Client: An exposed phenylalanine sits on a strand of my target, the energy transducer TonB from Cytophagales, and my helical minibinder is modelled lying across it.

The target: MKHYAFLFVMLMISCCRSAHAQQATVKVEIQDSTSRANRPVFTVTELPPEFPGGMRRLDGYITKNLRYPEAARKTGLEGRVFVSFIVTEQGKIEDAHVLKNLDPELDAEALRLIKSMPTWTPAKQAGQPVACRYNLPVNFRINR

The starting binder: QTEEERKEDEEFFEVFMQFLREYYEEQGGEENVSQRQKELFLKNFAHQIGVSDLLREKFKKVLQ

This is the structural model for those sequences.
């Protein structure tokens, strides 16, 4: 075996670590891309998406903008609605849907609230903005 | 564990299973999701929701 073959093997071991990490990253991106028409969507990112001004401001937004449906309030219906949505590379909200139905009116209000949000700070992966799926509970509690 | 905590854990488990099902579908099946990806998925979900240690261990078993 020539000297270049030995050096090539040592380089391949070092490149294999780098290639393995790159392959894992590429694998995740490719899988996300095939799930969405040429726009990869991440589930886990290095930097998560954030509500503008930070996640504490999200609580304030929910408090100010949540509209408790009258029929649900009158019957004392409470619970959490979990909304799944995509924060795009531009921070826009796409594909918002309820993960588990609770009540048609509570579900509809949770979706309205999510869709009315301002532009988010997008998630980042390797320093680049990426589309990322986010799960947000919306609490409906009457005695608050 | 109180009754309220037990009901909350059941709710989170149901939501966890639904979110996990959607994740597997987006990846083309569970066989396309590595154990490391499952661990990161759980970490992300638990951080967003704030689940109990007992429920977190239950989720880990589901992801095996």
């Amino acid at each position: 075996m020539k000297h270049y073959a030995f050096l090539f093997v040592m380089l391949m071991i070092s490149c294999c670590r780098s290639a393995h990490a790159q392959q894992a990253t590429v694998k995740v991106e490719i899988q996300d891309s095939t799930s969405r028409a040429n726009r990869p969507v991440f589930t886990v990112t290095e930097l998560p998406p954030e509500f503008p001004g930070g996640m504490r401001r999200l609580d304030g937004y929910i408090t100010k903008n949540l509209r408790y449906p009258e029929a649900a309030r009158k019957t004392g219906l409470e619970g959490r609605v979990f909304v799944s949505f995509i924060v795009t590379e531009q921070g826009k909200i796409e594909d918002a849907h309820v993960l588990k139905n609770l009540d048609p009116e509570l579900d509809a209000e949770a979706l309205r609230l999510i869709k009315s949000m301002p532009t988010w700070t997008p998630a980042k992966q390797a320093g680049q903005p990426v589309a990322c799926r986010y799960n947000l509970p919306v609490n409906f509690r009457i005695n608050r | 564990q109180t009754e309220e905590e037990r009901k909350e854990d059941e709710e989170f488990f149901e939501v966890f299973m639904q979110f996990l099902r959607e994740y597997y579908e987006e990846q083309g099946g569970e066989e396309n999701v590595s154990q490391r990806q499952k661990e990161l998925f759980l970490k992300n979900f638990a951080h967003q929701i704030g689940v109990s240690d007992l429920l977190r261990e239950k989720f880990k078993k589901v992801l095996q």

Consultant: That is target F82, with R80, L99 and P137 nearby. Every structure and outcome here is computed from models of the complex, not measured. Each round is compared with the baseline, the best design so far.

Client: Does the I49->F variant still hold onto the target as well as before?

Consultant: No, it is predicted to hold on less well. On binder helix 2, I49 rests against target F82 and P137. Phenylalanine keeps both and adds N135, but helix 1 loses packing against target K100 and H97. The ring may be too bulky here.

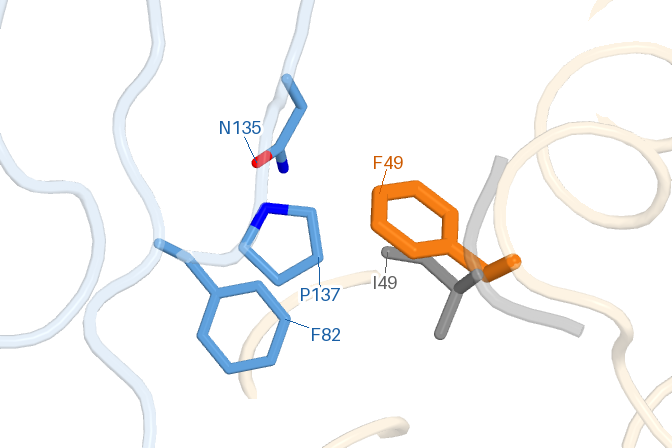
I49->F, with the old side chain gray, the new one orange, and target F82, N135 and P137 blue. Each close-up shows one of several predicted models, with close polar atoms joined by dashes; the description keeps to bonds found in a majority of the models.

Client: What happens to binding in the E22->L/E26->L variant?

Consultant: It is expected to go down. On helix 1, E22 hydrogen-bonds to target H97 and E26 forms a salt bridge with target R133. Leucine can do neither, which may matter, but the variant cannot be placed reliably.

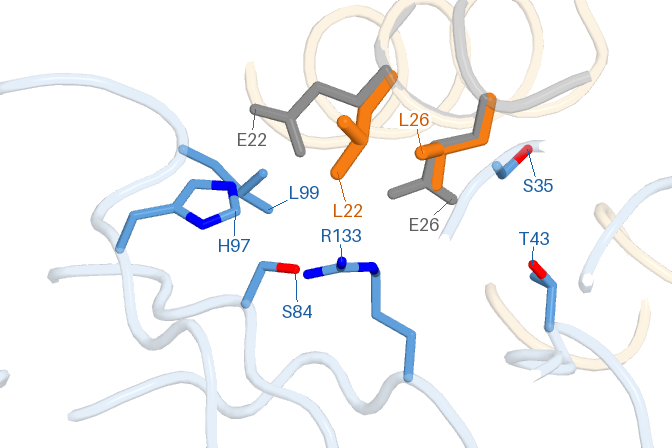
E22->L/E26->L laid onto the earlier pose, near target H97, L99 and R133.

Client: How does Q27->E/Q48->E affect the thermodynamic favourability of binding?

Consultant: It is predicted to be about the same, so the baseline stays. Binder position 27 has no lasting contact either way, while position 48 trades packing against target Y134 for a graze of M55. The binder shifts, losing a salt bridge to target R80 and gaining one to R141, changes that may offset each other.

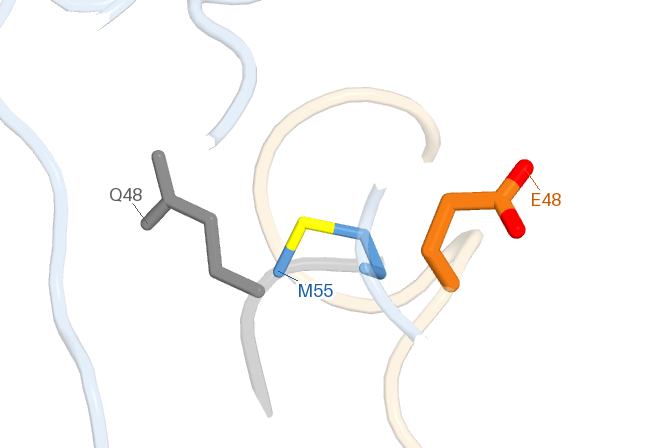
Q48->E near target M55, with the old binder laid onto the new pose.

Client: Can you help me understand the effect of N44->Q on recognition of the target?

Consultant: Predicted recognition improves, and this becomes the baseline. On helix 2, N44 only brushes target T43 and V44. Glutamine is one methylene longer, which apparently lets its amide reach the backbone of T43 and form a hydrogen bond.

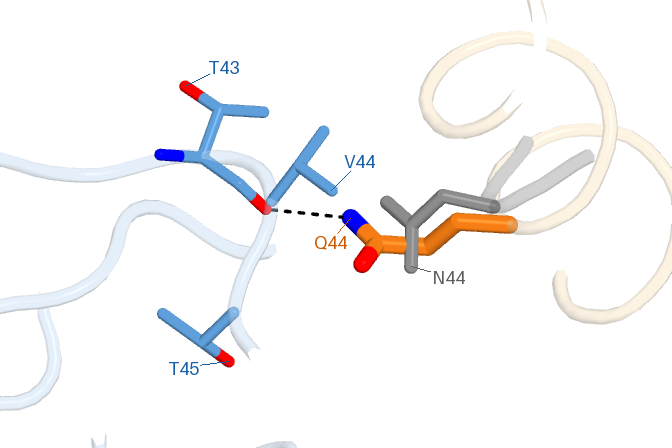
N44->Q beside target T43, V44 and T45.

Client: Tell me what E11->M/V15->P does to affinity.

Consultant: It lowers predicted affinity sharply. Both original residues lie against target F82, and binder E11 also pairs with target R80. No dependable pose emerges. Methionine removes the charge and proline probably disrupts helix 1, though their effects cannot be separated.

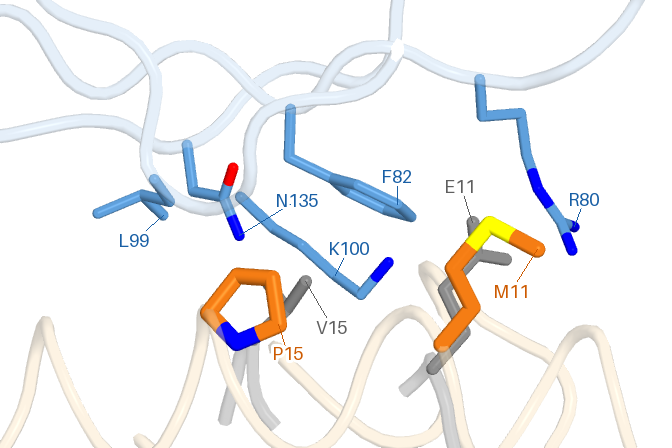
E11->M/V15->P laid onto the earlier pose, near target R80 and F82.

Client: Does F12->V/H47->Y hold on as well as the baseline?

Consultant: Yes, and even better in the prediction, so both substitutions carry forward. Binder F12 lies against target R80 and F82, whereas valine hardly reaches R80. Binder E8 also loses its salt bridge to R80, and neither residue at 47 makes steady contact. The contacts don't explain this gain.

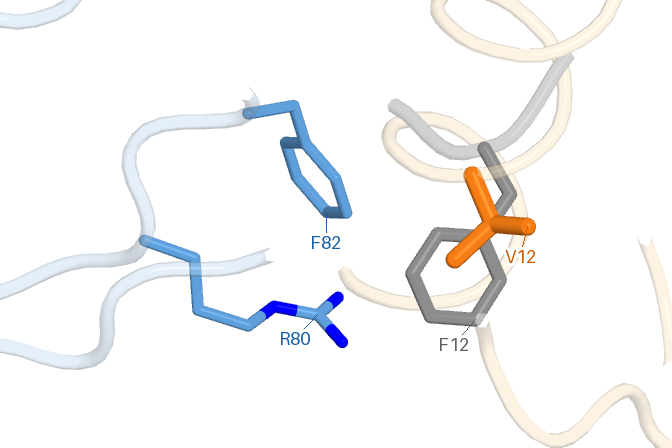
F12->V beside target R80 and F82.

Client: What happens to binding with Q18->Y/E22->H?

Consultant: It is expected to fall a long way. Binder Y18 keeps contact with target L99, adding a bond to its backbone and packing against K100. However, binder E22 has hydrogen bonds to target S84 and H97 and a salt bridge to R133, while histidine merely skims L99. Those losses, with reduced packing elsewhere on helix 1, may outweigh the additions.

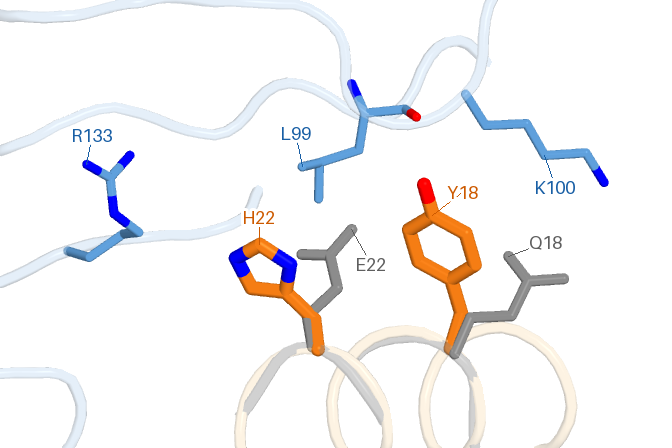
Q18->Y/E22->H near target L99, K100 and R133, with the old binder laid onto the new pose.

Client: How is the favourability of binding affected by V15->W/Y23->N?

Consultant: Computed favourability drops steeply. Binder V15 sits against target F82 and L99, and binder Y23 against target T43 and V44. The variant's placement is uncertain, but tryptophan could crowd the first patch while asparagine leaves the second uncovered.

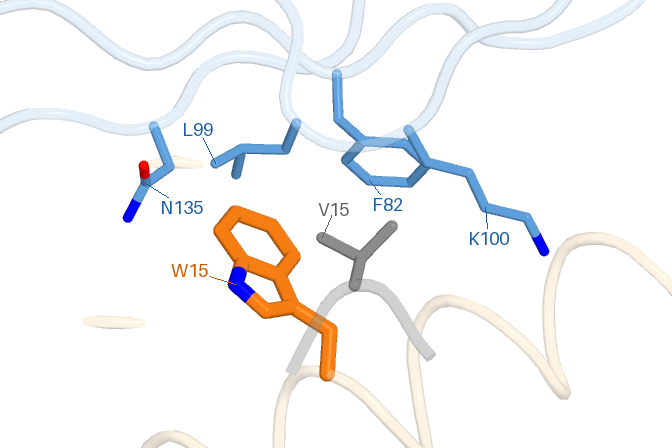
V15->W with target F82, L99, K100 and N135.

Client: What does F19->E/Q44->F mean for recognition?

Consultant: Predicted recognition suffers badly. Binder F19 touches target T43, L99 and R133 through N135; glutamate keeps only L99 and N135, hydrogen-bonding to the latter. Binder F44 packs broadly around the target's T43 loop but cannot make glutamine's hydrogen bond. The pose moves, and binder E22 loses its hydrogen bonds. Partly burying a new charge may add to the cost.

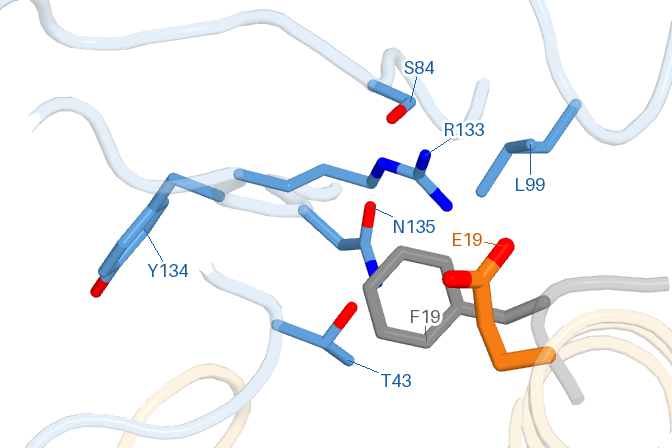
F19->E among target T43, L99, R133, Y134 and N135.

Client: Tell me what E8->V/Q44->L does to affinity.

Consultant: It greatly lowers modelled affinity. Binder E8 only grazes target R80, while Q44 bonds to the backbone of target T43, which leucine's side chain cannot do. That loss is a plausible cause, though there is no trustworthy pose to confirm it.

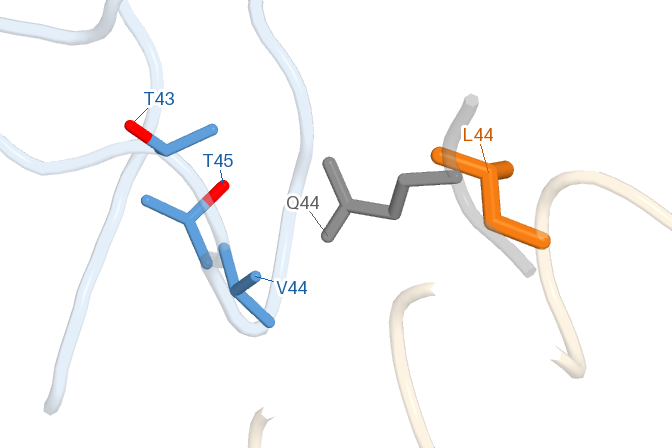
Q44->L laid onto the earlier pose, beside target T43, V44 and T45.

Client: Does V12->S/F19->L keep its hold on the target?

Consultant: Yes, it is predicted to hold better, and it becomes the baseline. Where valine hardly meets target R80, serine's hydroxyl hydrogen-bonds to it. Leucine covers less than phenylalanine but retains target L99 and N135. Binder E4 gains a salt bridge to target R141 and binder E8 a backbone hydrogen bond with R80, although binder E22 loses its hydrogen bonds. Either substitution could be responsible.

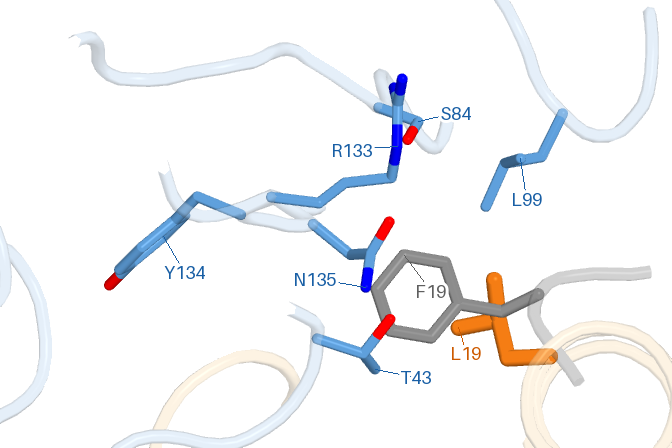
F19->L among target T43, L99, R133, Y134 and N135.

Client: What happens to binding in Y23->R/E26->Q?

Consultant: It is predicted to drop heavily. Arginine hydrogen-bonds to target T43 but gives up tyrosine's packing against T43 and V44, and position 26 loses its own bond to T43. Binder F41 also leaves that loop, and Q44 loses a bond it now has to target T45. New bonds to target L99 and N135 apparently cannot compensate.

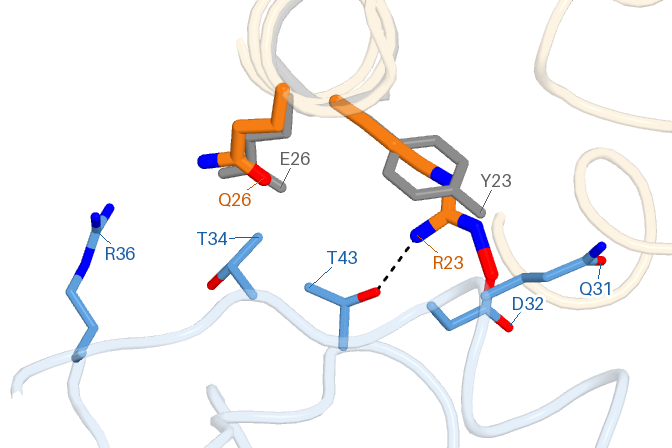
Y23->R/E26->Q near target R36 and T43, with the old binder laid onto the new pose.

Client: How does E8->D/Q44->R affect the favourability of binding?

Consultant: Computed favourability goes down. The shorter aspartate keeps the backbone hydrogen bond with target R80 but lacks glutamate's salt bridge to R141. Binder Q44 bonds to the backbone of target T43 and T45; arginine keeps only the T45 bond and leans on P48. Either loss could matter.

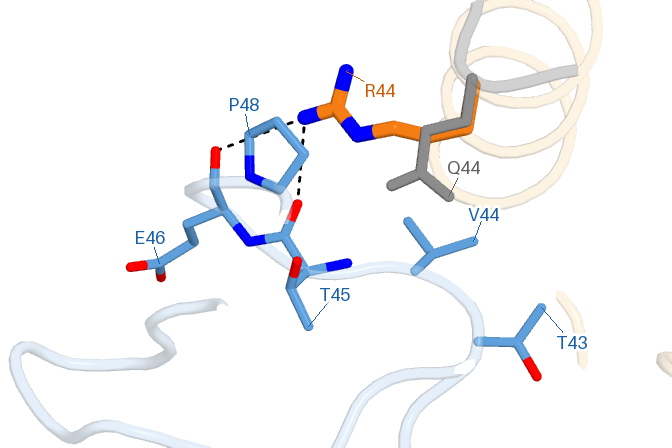
Q44->R beside target T43, T45 and P48.

Client: Help me understand how V15->L/I49->F affects recognition.

Consultant: Recognition is expected to suffer. Both larger residues keep their contacts, including target F82, and leucine adds target L99. Yet binder L19 loses target L99 and N135, and binder F41 loses target T43. Extra bulk over F82 seems to lift other side chains away.

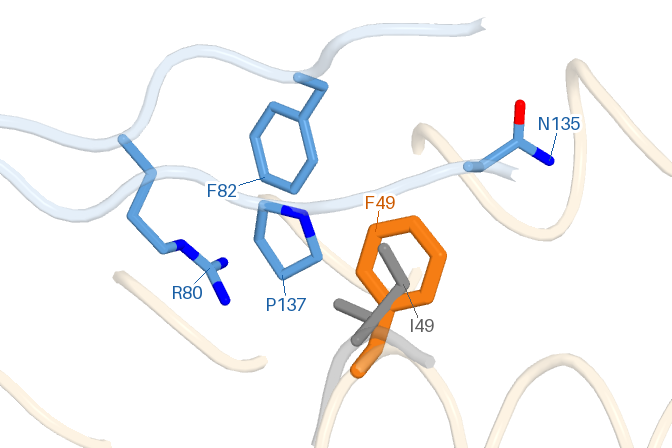
I49->F with target R80, F82, N135 and P137.

Client: Tell me what Y23->F/Q44->N does to affinity.

Consultant: It lowers predicted affinity. Phenylalanine preserves tyrosine's packing against target T43 and V44, but asparagine only skims that loop and loses glutamine's hydrogen bonds. Given the earlier round with N44->Q alone, the shorter amide is the likelier cause.

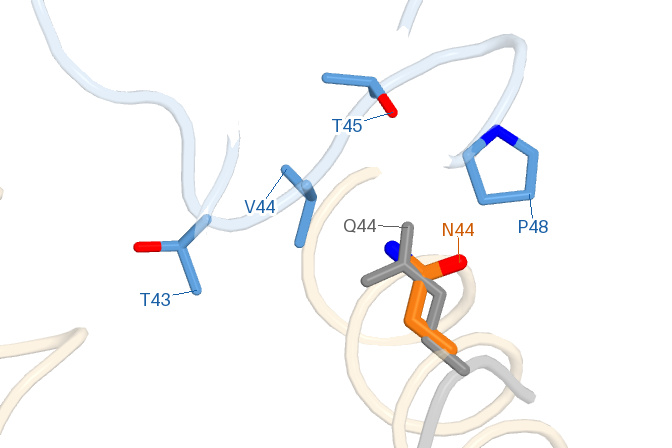
Q44->N beside target T43, V44, T45 and P48.

Client: Does E14->F/I49->Y hold on as well as before?

Consultant: No, its predicted hold is far weaker. On helix 1, position 14 exchanges a salt bridge with target K100 for simple packing. Binder Y49 keeps target F82 and P137 but loses N135, and the binder shifts. Both the missing charge and the bulky ring may contribute.

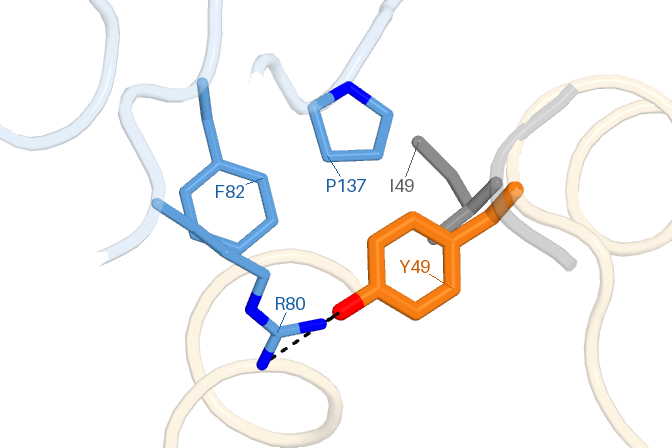
I49->Y near target R80, F82 and P137, with the old binder laid onto the new pose.

Client: What happens to binding with Y23->T/F41->H?

Consultant: It is expected to go down sharply. The original rings, one from each helix, both cover target T43 and V44. Threonine makes no lasting contact, and histidine keeps only T43. The pose changes and hydrogen bonds to target T43 and T45 disappear, suggesting that the rings help position their polar neighbours.

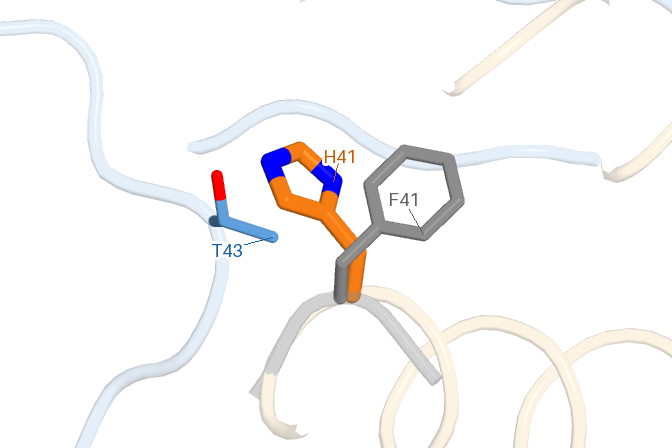
F41->H beside target T43, with the old binder laid onto the new pose.

Client: How is the favourability of binding affected by Y47->W?

Consultant: It goes down in the prediction. Either ring on helix 2 rests against target M55, and binder Q48 even gains a hydrogen bond to target N135. The contacts leave this decline unexplained.

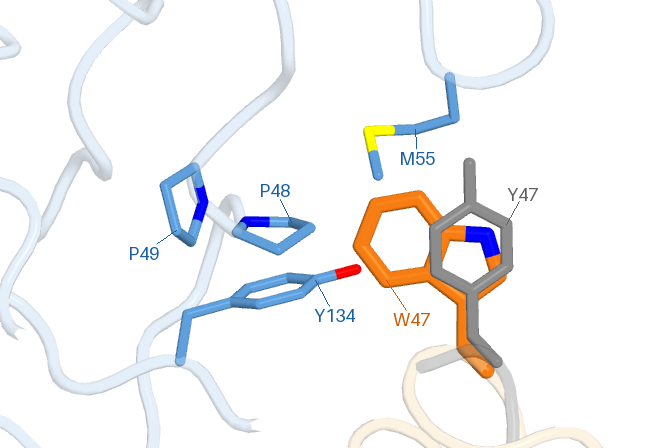
Y47->W with target P48, P49, M55 and Y134.

Client: What effect does Q18->M have on recognition?

Consultant: Predicted recognition looks essentially the same, so the baseline stays. On helix 1, methionine settles against target L99, which glutamine now only brushes, and binder E14 regains packing against target K100. The added contact apparently counts for little.

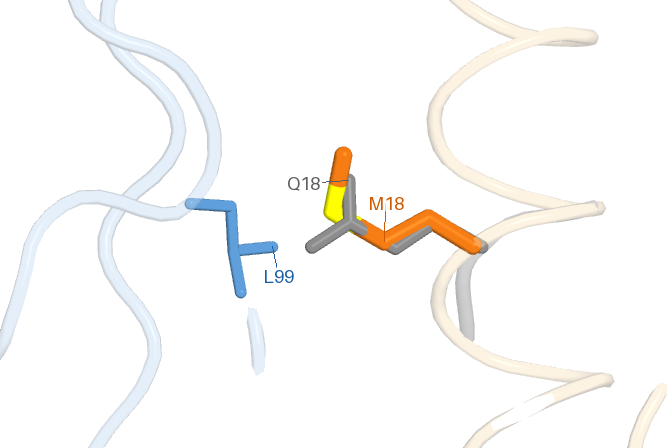
Q18->M beside target L99.

Client: Which design comes out best overall?

Consultant: The one carrying F12->S/F19->L/N44->Q/H47->Y. It is predicted to bind far better than the start, and its interface is modelled with confidence.

Its sequence: QTEEERKEDEESFEVFMQLLREYYEEQGGEENVSQRQKELFLKQFAYQIGVSDLLREKFKKVLQ

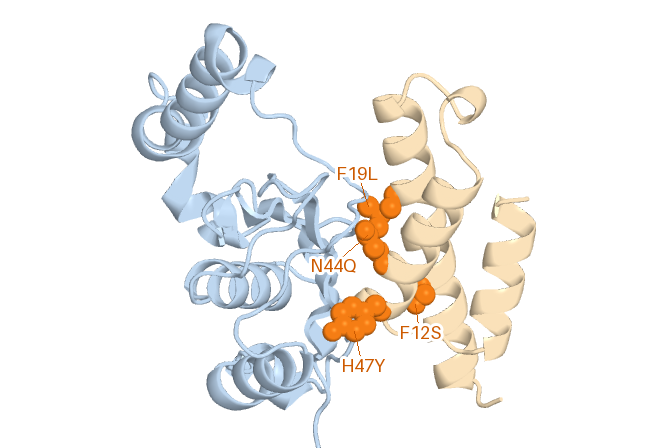
The whole final complex, with the target pale blue, the binder pale orange, and side chains that differ from the start as orange spheres.

Client: So what does this target want from a binder?

Consultant: The predictions favor moderately sized aliphatic side chains, binder V15, L19 and I49, over the patch formed by target F82, L99, N135 and P137. At the target loop from T43 to T45, they favor aromatic cover from binder Y23 and F41, plus glutamine at 44 to reach the backbone. That glutamine is the only gain isolated by a single substitution.

Around these, the favored design sets its acidic E4, E8, E11 and E14 against target R141, R80 and K100. It also offers a small polar S12 to target R80 and a tyrosine at 47 to target M55.

The predictions argue against aromatics at binder position 49, tryptophan at 47 and replacing Q44. With less certainty, because the substitutions come in pairs, they also disfavor proline or extra bulk at 15, a negative charge at 19, and losing the ring at 23.